The surface this nanobody covers is a stretch of β-strands and adjoining loops on a single-stranded DNA-binding protein from an unclassified Bacteroidota organism. Exposed aromatic and aliphatic side chains lie there among lysines, arginines and backbone groups open to hydrogen bonding. All structures and binding outcomes here are computed, and none has been checked by experiment.

Target sequence: MEQTVNKTVNKVELTGYMGADPSVFQISKNSKKAIVRMATNENFRNKVGDWEQRTSWHNVVLWGKLAEMADAELRKGMRISVAGRLSYRKYTGKDGQERFVTEVIASEVELLKAETKVSA

Starting nanobody: QVQLVESGGGLVQAGGSLRLSCAASGITVYNSYMGWYRQAPGKERELVAGIESGSSTTYYADSVKGRFTISRDNAKNTVYLQMNSLKPEDTAVYYCAALSEEEPYRVYWGQGTQVTVSS

Here is the predicted structure of the unmutated complex.
């Protein structure tokens, strides 16, 4: 049986800080889900020459063993590294309006030591 | 404000049936993974049955397969657990729980309803 070669790439790497404790839920006997909200920051020079910091928020979805690790070890304010892929979904809200969500489906999550200072 | 209110528990003889209800407000059951959990005295809380967000896909613990059925009524924003062929081992406090897939992605729990199955 010939193996199919993947012709596209969908990979994300994030390092940043958690904004809340994980939301953790047992979905089935063998499946646990966790949702981690994390921030990444970048500094850049804006159009008028002033330094700005841009904060991006990411919804990170963890399954199985990663969700178990999050439940046991991850808490608000911790620094983490995530590897995964982008996933897009939508849902119809209670008001009937369509909403779009971008998620990172994690394949790896690592708890990092807090930084002692920020680079200039 | 989100609330999950369980009802339908009680005392029943072995072999009997009960139907539990979980009325939700503040979230949409269709946009949530909904689950029933139980906790017997001296035991840890365990998943009994679940129904996935946005679909009819369901899951059951091995101990209840073929006897319990989870269902959802979106118009009433309510989830049910039909429990048939009840056994004394099914005696527990039953909790409704939700993982909302709407922001802010929180987990909510009901207060529980007691089910007691006499031999």
């Amino acid at each position: 049986m010939e193996q199919t070669v993947n012709k596209t790439v969908n990979k994300v790497e994030l390092t940043g800080y958690m904004g809340a404790d994980p939301s953790v839920f047992q979905i089935s006997k063998n499946s646990k889900k966790a949702i981690v909200r994390m921030a990444t920051n970048e500094n850049f020079r804006n159009k008028v020459g002033d330094w700005e910091q841009r904060t991006s928020w990411h919804n990170v979805v963890l399954w199985g063993k990663l969700a178990e690790m999050a439940d046991a070890e991850l808490r608000k304010g911790m620094r983490i590294s995530v590897a995964g892929r982008l996933s897009y979904r939508k849902y119809t809200g209670k008001d009937g309006q369509e909403r779009f969500v971008t998620e990172v489906i994690a394949s790896e999550v690592e708890l990092l030591k807090a930084e002692t200072k920020v680079s200039a | 404000q989100v609330q999950l209110v369980e009802s339908g528990g009680g005392l029943v003889q072995a072999g009997g049936s009960l139907r539990l209800s979980c009325a939700a407000s503040g979230i949409t059951v269709y946009n949530s993974y909904m689950g029933w959990y139980r906790q017997a005295p001296g035991k840890e809380r365990e998943l009994v049955a679940g129904i996935e967000s946005g679909s009819s896909t369901t899951y059951y613990a091995d101990s209840v397969k073929g006897r319990f059925t989870i269902s959802r009524d979106n118009a009433k924003n309510t989830v049910y657990l039909q429990m048939n062929s009840l056994k004394p081992e099914d005696t527990a406090v039953y909790y409704c729980a939700a993982l909302s897939e709407e922001e802010p992605y929180r987990v909510y729990w009901g207060q529980g309803t007691q089910v007691t199955v006499s031999s």

Numbering runs sequentially along each chain, without an antibody scheme. At the start, binder Tyr33, Tyr37, Ala97, Leu99 and Val107 gather around target Phe25, while binder Asn31 and Glu102 meet target Tyr91. Each round edits the template, the best design so far.

Round 1 changes tyrosine 33 to histidine in CDR1 and valine 107 to leucine in CDR3. Tyr33 rests on target Phe25 and Ile27, and Val107 on target Ser23 and Phe25. Note on the pair: predicted binding goes up, and both edits enter the template. The new residues keep those partners, Leu107 adds a backbone hydrogen bond to Ser23, and binder Tyr105 loses its own. Several neighbouring contacts also shift, so neither edit can take the credit alone.

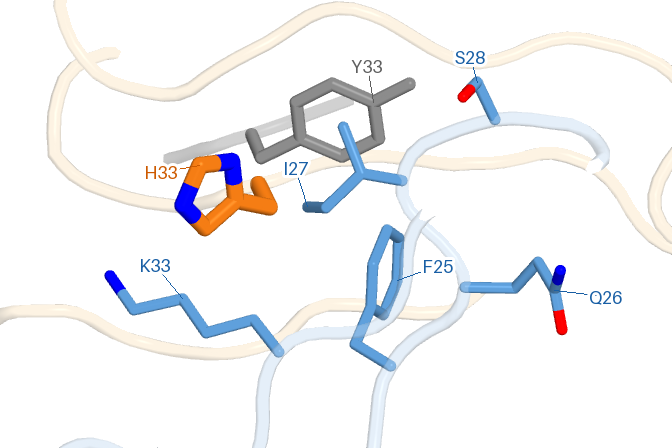
Tyrosine 33 to histidine near target Phe25, Ile27 and Lys33, with the old side chain gray, the new one orange and target residues blue. Each close-up shows one of several predicted models, with close polar atoms joined by dashes; the discussion ignores those that don't recur across predictions.

Round 2 takes histidine 33 to phenylalanine and tyrosine 105 to phenylalanine. His33 touches target Phe25 and Ile27; Tyr105, in CDR3, lies against target Ile35, Asn59 and Val101. The combination seems to diminish predicted affinity sharply, and the template stands. No reliable binding pose emerges, so contacts cannot show which edit is responsible.

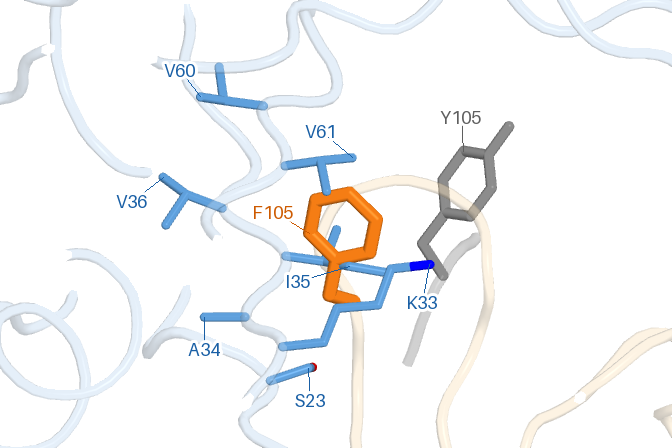
Tyrosine 105 to phenylalanine, overlaid on the template's pose near target Ser23, Lys33 and Ile35.

Round 3 changes only tyrosine 105 to phenylalanine, removing the hydroxyl from the ring beside target Ile35, Asn59 and Val101. Scoring this edit suggests better predicted binding to the target, and Phe105 is kept. It touches the same residues, which leaves the gain unexplained. The previous loss now points to Phe33, alone or in combination.

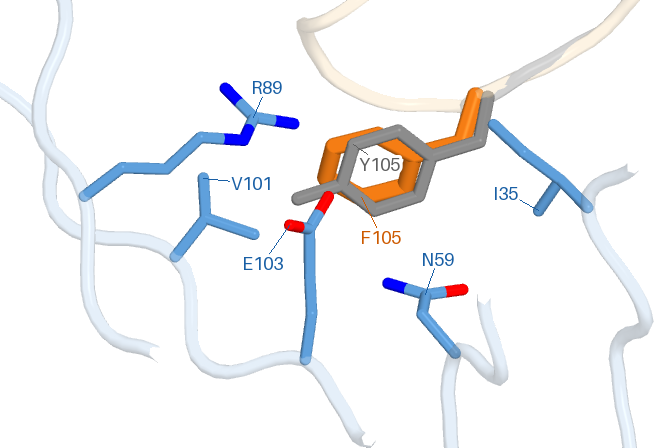
Tyrosine 105 to phenylalanine among target Ile35, Asn59 and Val101.

Round 4 edits CDR3 with arginine 106 to glycine and leucine 107 to phenylalanine. Arg106 grazes target Ser23, while Leu107 contacts target Ser23 and Phe25. Note on these edits: modelled binding goes down, and neither is kept. Phe107 retains the packing but loses the backbone hydrogen bond to Ser23. A bulkier ring or a more flexible glycine could unsettle this segment.

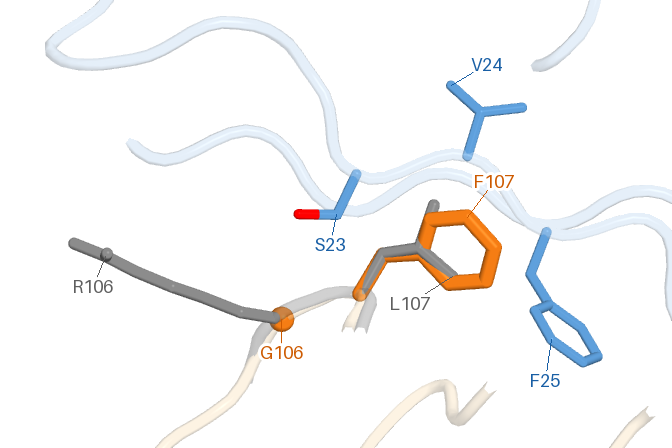
Leucine 107 to phenylalanine and arginine 106 to glycine beside target Ser23, Val24 and Phe25.

Round 5 pairs asparagine 31 to glutamate in CDR1 with glutamate 52 to isoleucine in CDR2. Asn31 leans on target Tyr91 and hydrogen bonds to the backbone of target Thr92; Glu52 meets target Ile27. The pair seems to cut expected affinity heavily and is dropped. Ile52 still reaches Ile27, but Glu31 hardly meets either partner. The lost bond is the likelier cause, since glutamate lacks the hydrogen bond donor of an amide.

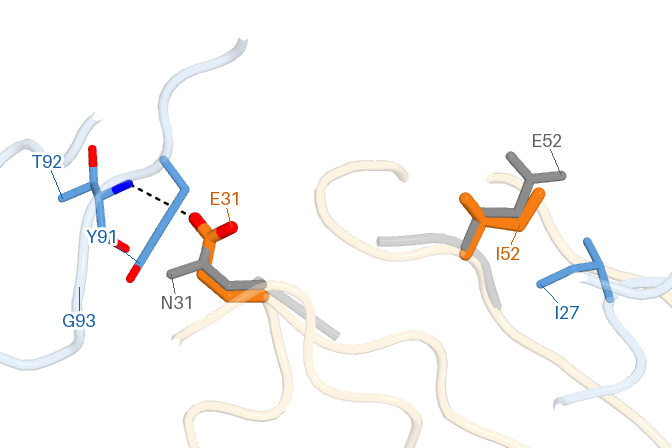
Asparagine 31 to glutamate and glutamate 52 to isoleucine, with target Ile27, Tyr91 and Thr92.

Round 6 changes alanine 98 to phenylalanine and phenylalanine 105 to histidine, both in CDR3. Ala98 brushes target Phe25, and Phe105 covers target Ile35, Asn59 and Val101. Scoring the two suggests poorer computed binding, so the template holds. Phe98 finds no lasting partner. His105 leaves Val101 and hydrogen bonds to target Arg89 and Glu103. Those bonds apparently fail to offset either the smaller ring at 105 or the added bulk at 98.

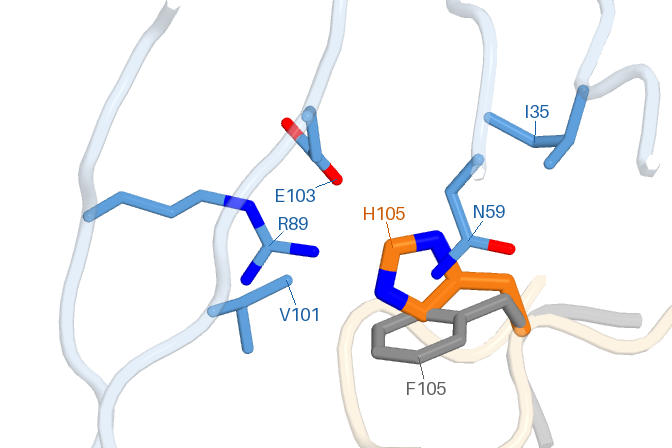
Phenylalanine 105 to histidine among target Ile35, Asn59, Arg89 and Glu103.

Round 7 brings asparagine 31 to valine and glutamate 101 to glutamine. Asn31 engages target Tyr91 and Thr92, while Glu101 in CDR3 forms salt bridges with target Lys33 and Arg89, close to the like charge of target Glu103. Note on this pair: predicted binding falls steeply, and both edits are discarded. Val31 keeps Tyr91 but loses the Thr92 bond. Gln101 hydrogen bonds to both basic residues without pairing charges. Either polar loss could account for the drop.

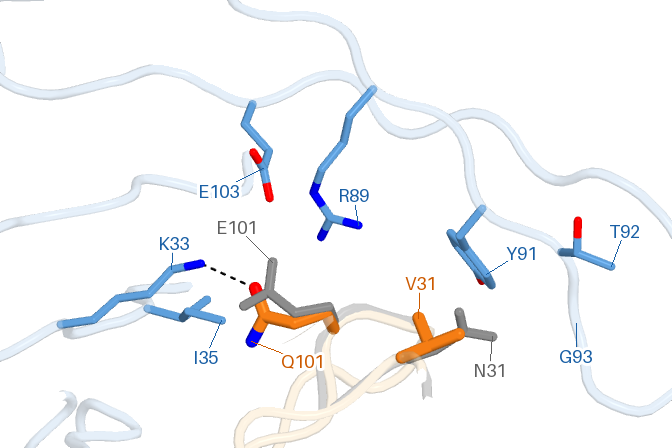
Glutamate 101 to glutamine and asparagine 31 to valine, with target Lys33, Arg89, Tyr91 and Thr92.

Round 8 changes glycine 35 to methionine at the end of CDR1, where the glycine only skims target Phe25. The edit seems to diminish modelled affinity greatly and is set aside. The complex has no trustworthy pose. One inference is that a long side chain takes up room the target needs.

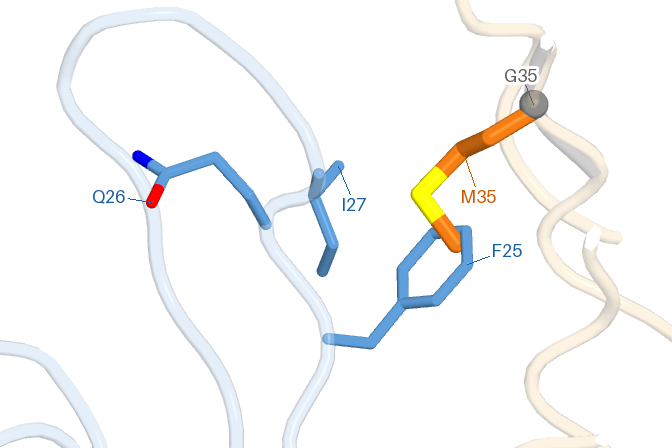
Glycine 35 to methionine, overlaid on the template's pose beside target Phe25, Gln26 and Ile27.

Round 9 combines tyrosine 30 to arginine in CDR1 with glutamate 52 to leucine. Tyr30 has no stable target contact, and Glu52 lies on target Ile27. Scoring the combination suggests better predicted binding, and both edits carry forward. Arg30 hydrogen bonds to the backbone of target Thr92, and Leu52 stays on Ile27. Binder Tyr59 gains contacts with target Gln26 and Ile27, including a bond to the Gln26 backbone. Leucine plausibly suits a nonpolar partner better than glutamate does, though this round cannot separate the edits.

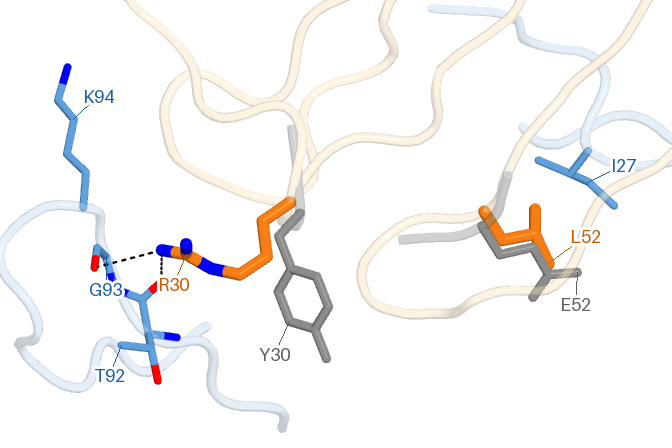
Glutamate 52 to leucine and tyrosine 30 to arginine, with target Ile27, Thr92 and Gly93.

Round 10 takes glycine 35 to valine and, in CDR2, tyrosine 59 to leucine. Gly35 is just within reach of target Phe25; Tyr59 runs along target Gln26, Ile27 and Ser28. Note on the two: computed binding goes far down, and the template is unchanged. Val35 meets Phe25 as binder Tyr37 loses it, Leu59 gives up Gln26, and binder Leu107 leaves target Ser23. Crowding at Phe25 and the missing tyrosine bond may both contribute.

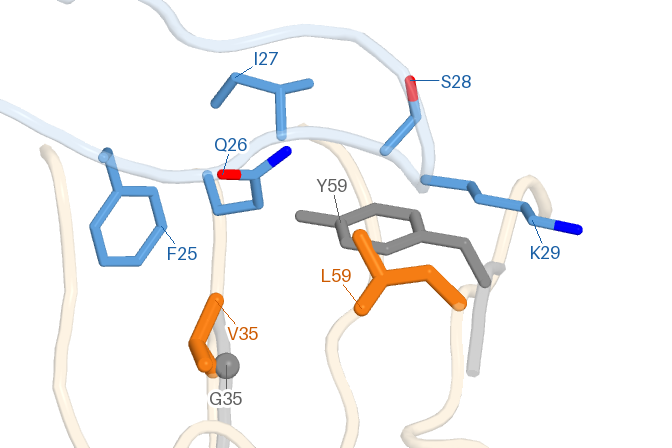
Tyrosine 59 to leucine and glycine 35 to valine along target Phe25 through Lys29.

Round 11 changes glycine 35 to serine alone, at the same glancing contact with target Phe25. Serine seems to diminish predicted affinity and is not retained. It presses on Phe25, while framework Tyr37 of the binder loses both that ring and its bond to the backbone of target Gln26. Even a small side chain here appears to displace more useful contacts.

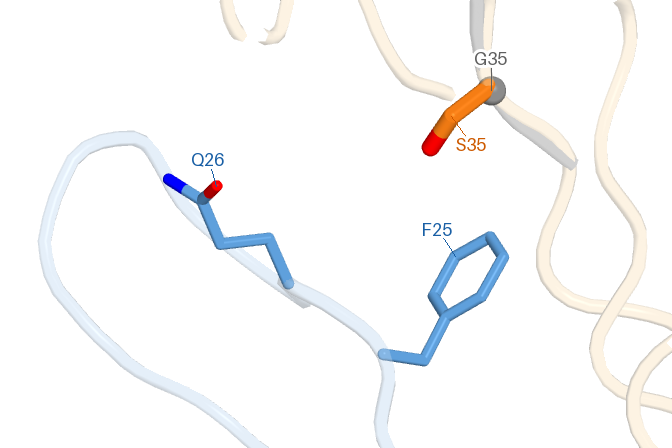
Glycine 35 to serine beside target Phe25 and Gln26.

Round 12 changes threonine 28 to methionine in CDR1, along with phenylalanine 105 to tyrosine, arginine 106 to proline and leucine 107 to valine. In the current template, Thr28 touches target Lys94, Phe105 target Val101, and Leu107 target Ser23 and Phe25; Arg106 grazes Ser23. Scoring the set suggests better modelled binding, and all four are adopted.

Met28 stays on Lys94, Val107 keeps only its packing against Ser23, and Pro106 remains peripheral. Tyr105 lies on target Ile35 and Asn59, hydrogen bonds to target Arg89 and Glu103, and takes over the backbone bond to Ser23. Binder His33 gains a bond to target Lys33, and binder Tyr59 moves its bond to the backbone of target Lys29. Since phenylalanine fared better in round 3, tyrosine's value may depend on its neighbours, perhaps on proline stiffening the loop.

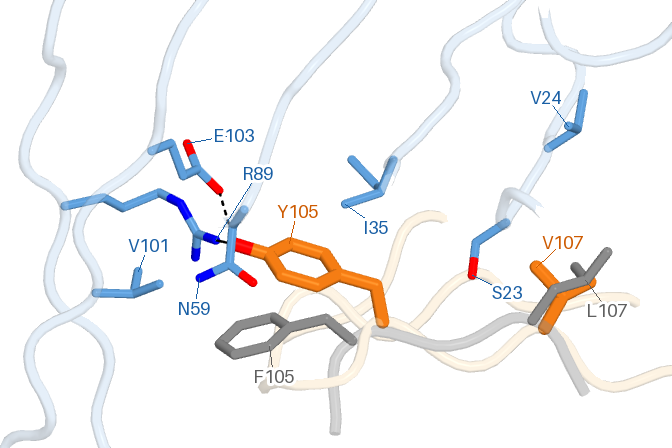
Phenylalanine 105 to tyrosine and leucine 107 to valine, with target Ser23, Ile35, Asn59, Arg89 and Glu103.

Round 13 tries histidine 33 to tyrosine and tyrosine 105 to leucine. His33 contacts target Phe25, Ile27 and Lys33, and Tyr105 bonds to target Ser23, Arg89 and Glu103. Note on these edits: expected binding drops sharply, and the template stays. Both replacements still pack against the target, but the hydrogen bonds at both positions vanish, as does a salt bridge from binder Glu103 to target Arg37. Packing alone seems a poor substitute for this polar network.

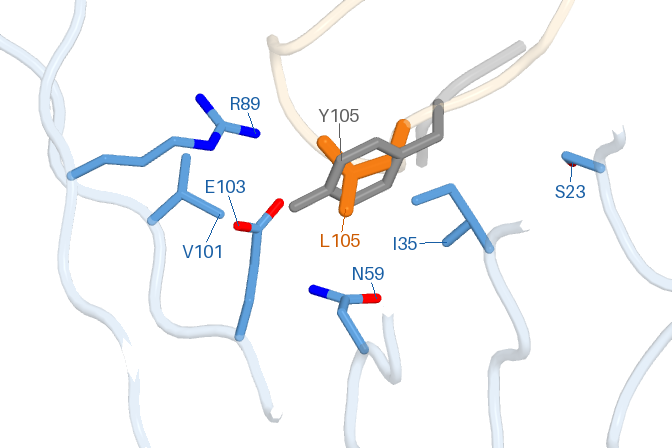
Tyrosine 105 to leucine among target Ile35, Asn59, Arg89 and Glu103.

Round 14 changes methionine 28 to threonine, arginine 30 to serine, leucine 52 to glutamine and serine 53 to tyrosine. Met28 touches target Lys94, Arg30 bonds to the backbone of target Thr92 and Gly93, Leu52 meets target Ile27, and Ser53 in CDR2 has no regular partner. The set seems to leave predicted affinity about intact, and the template is retained. Thr28 loosens and Ser30 loses contact, while Gln52 keeps Ile27 and Tyr53 packs against and bonds to target Arg89. Gains and losses may cancel, or each may be small.

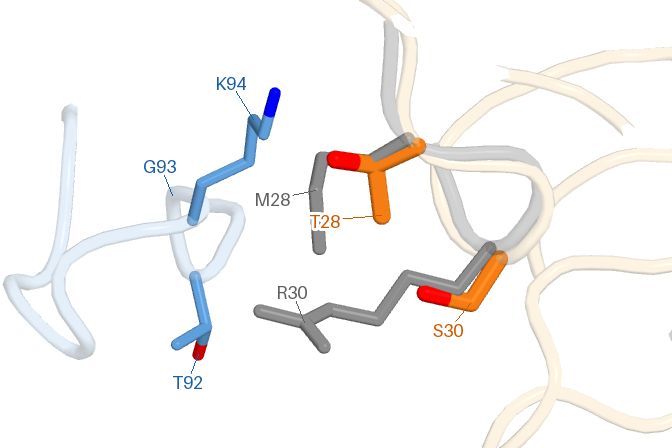
Methionine 28 to threonine and arginine 30 to serine near target Thr92, Gly93 and Lys94.

Round 15 isolates arginine 30 to serine, at the residue bonded to target Thr92 and Gly93. Scoring it suggests essentially unchanged computed binding, and Arg30 stays. Ser30 makes no persistent contact, so the arginine's bonds look dispensable. By inference, Leu52 may have mattered more in round 9.

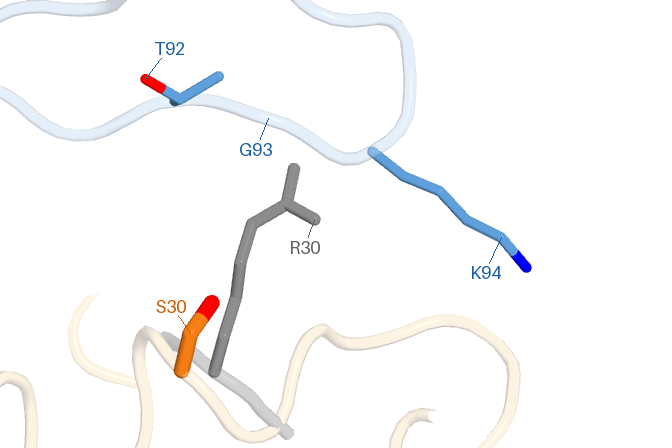
Arginine 30 to serine beside target Thr92, Gly93 and Lys94.

Round 16 changes valine 107 to isoleucine, where the valine rests on target Ser23. Note on this edit: predicted binding stays put, and so does the template. Ile107 also reaches target Val24 and Phe25, but the wider contact brings no evident benefit.

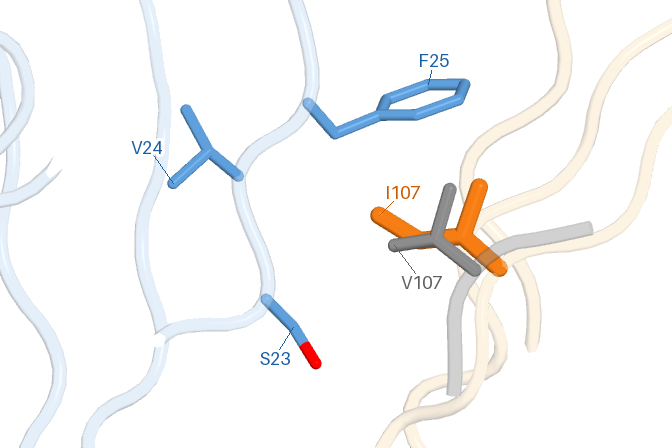
Valine 107 to isoleucine along target Ser23, Val24 and Phe25.

Round 17 takes glycine 35 to tyrosine, at the fringe of target Phe25. The edit seems to diminish modelled affinity severely and is rejected. Tyr35 bonds to the backbone of target Gln26, and binder Asp62 pairs with target Lys29. However, binder His33 loses target Ile27 and Lys33, and binder Tyr59 loses its bond to Lys29. The ring probably pushes the surrounding interface out of place.

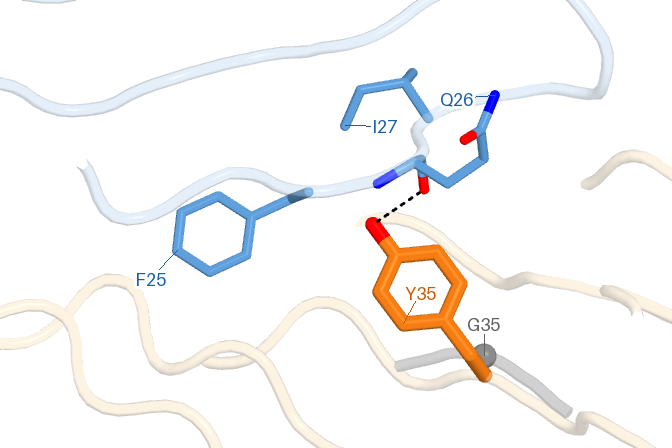
Glycine 35 to tyrosine beside target Phe25, Gln26 and Ile27.

Round 18 edits CDR3 with alanine 97 to proline and tyrosine 105 to arginine. Ala97 sits against target Phe25, and Tyr105 spans target Ser23, Ile35, Asn59, Arg89 and Glu103. Scoring the pair suggests much poorer predicted binding, and neither is kept. With no dependable pose, reasons are speculative: proline may distort the strand entering CDR3, or arginine may be repelled by Arg89.

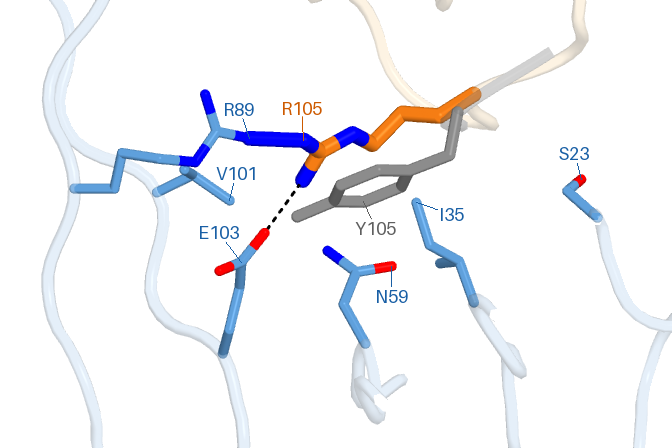
Tyrosine 105 to arginine, with target Ile35, Asn59, Arg89 and Glu103.

Round 19 changes glutamate 101 to tryptophan. Glu101 forms a salt bridge with target Lys33 and a backbone hydrogen bond to target Arg89. Note on the edit: computed binding goes down by a wide margin, and the template stands. Trp101 keeps the backbone bond and spreads over target Lys33, Ile35, Val61 and Arg89, but the salt bridge is gone. Together with round 7, this suggests that the negative charge matters more than added surface.

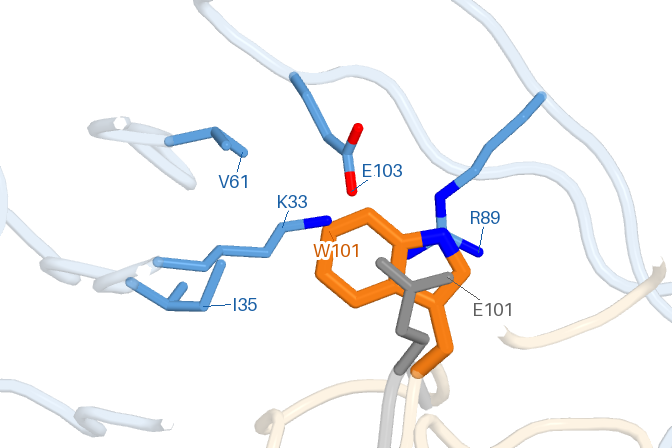
Glutamate 101 to tryptophan among target Lys33, Ile35, Val61 and Arg89.

The best design overall is the template from round 12, predicted to bind far better than the start and modelled with a confident interface. Its net edits are threonine 28 to methionine, tyrosine 30 to arginine, tyrosine 33 to histidine, glutamate 52 to leucine and arginine 106 to proline.

Final nanobody: QVQLVESGGGLVQAGGSLRLSCAASGIMVRNSHMGWYRQAPGKERELVAGILSGSSTTYYADSVKGRFTISRDNAKNTVYLQMNSLKPEDTAVYYCAALSEEEPYPVYWGQGTQVTVSS

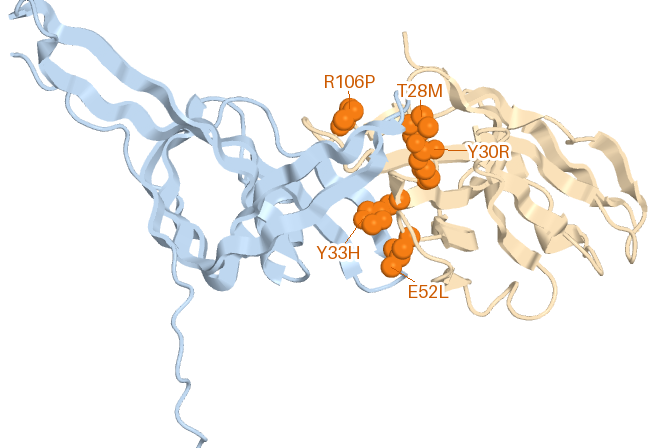
The whole final complex, with the target pale blue, the binder pale orange and side chains that differ from the start as orange spheres.

The predictions favor a binder that surrounds target Phe25 and Ile27 without crowding them. Binder His33, Ala97 and Leu99 line the phenylalanine, Leu52 meets the isoleucine, and Gly35 appears to leave essential room. Around this patch they favor specific polar partners: binder Glu101 and His33 for target Lys33, binder Asn31 for target Tyr91 and Thr92, and binder Tyr59 along target Ser28 and Lys29, though the evidence at 31 and 59 comes from paired edits. Binder position 105 does best with a six-membered aromatic ring near target Ile35 and Asn59, either phenylalanine or, alongside Pro106 and Val107, a hydrogen-bonding tyrosine.

Binder position 107 accepts branched aliphatic residues and position 30 tolerates serine, while 28, 52 and 53 show some latitude when changed together. The predictions argue against adding a side chain at binder position 35, removing the charge at 101, or putting leucine, histidine or arginine at 105, although those last three come only with other edits. New contacts on this surface seem to help little when they cost an established salt bridge or disturb the fit around target Phe25.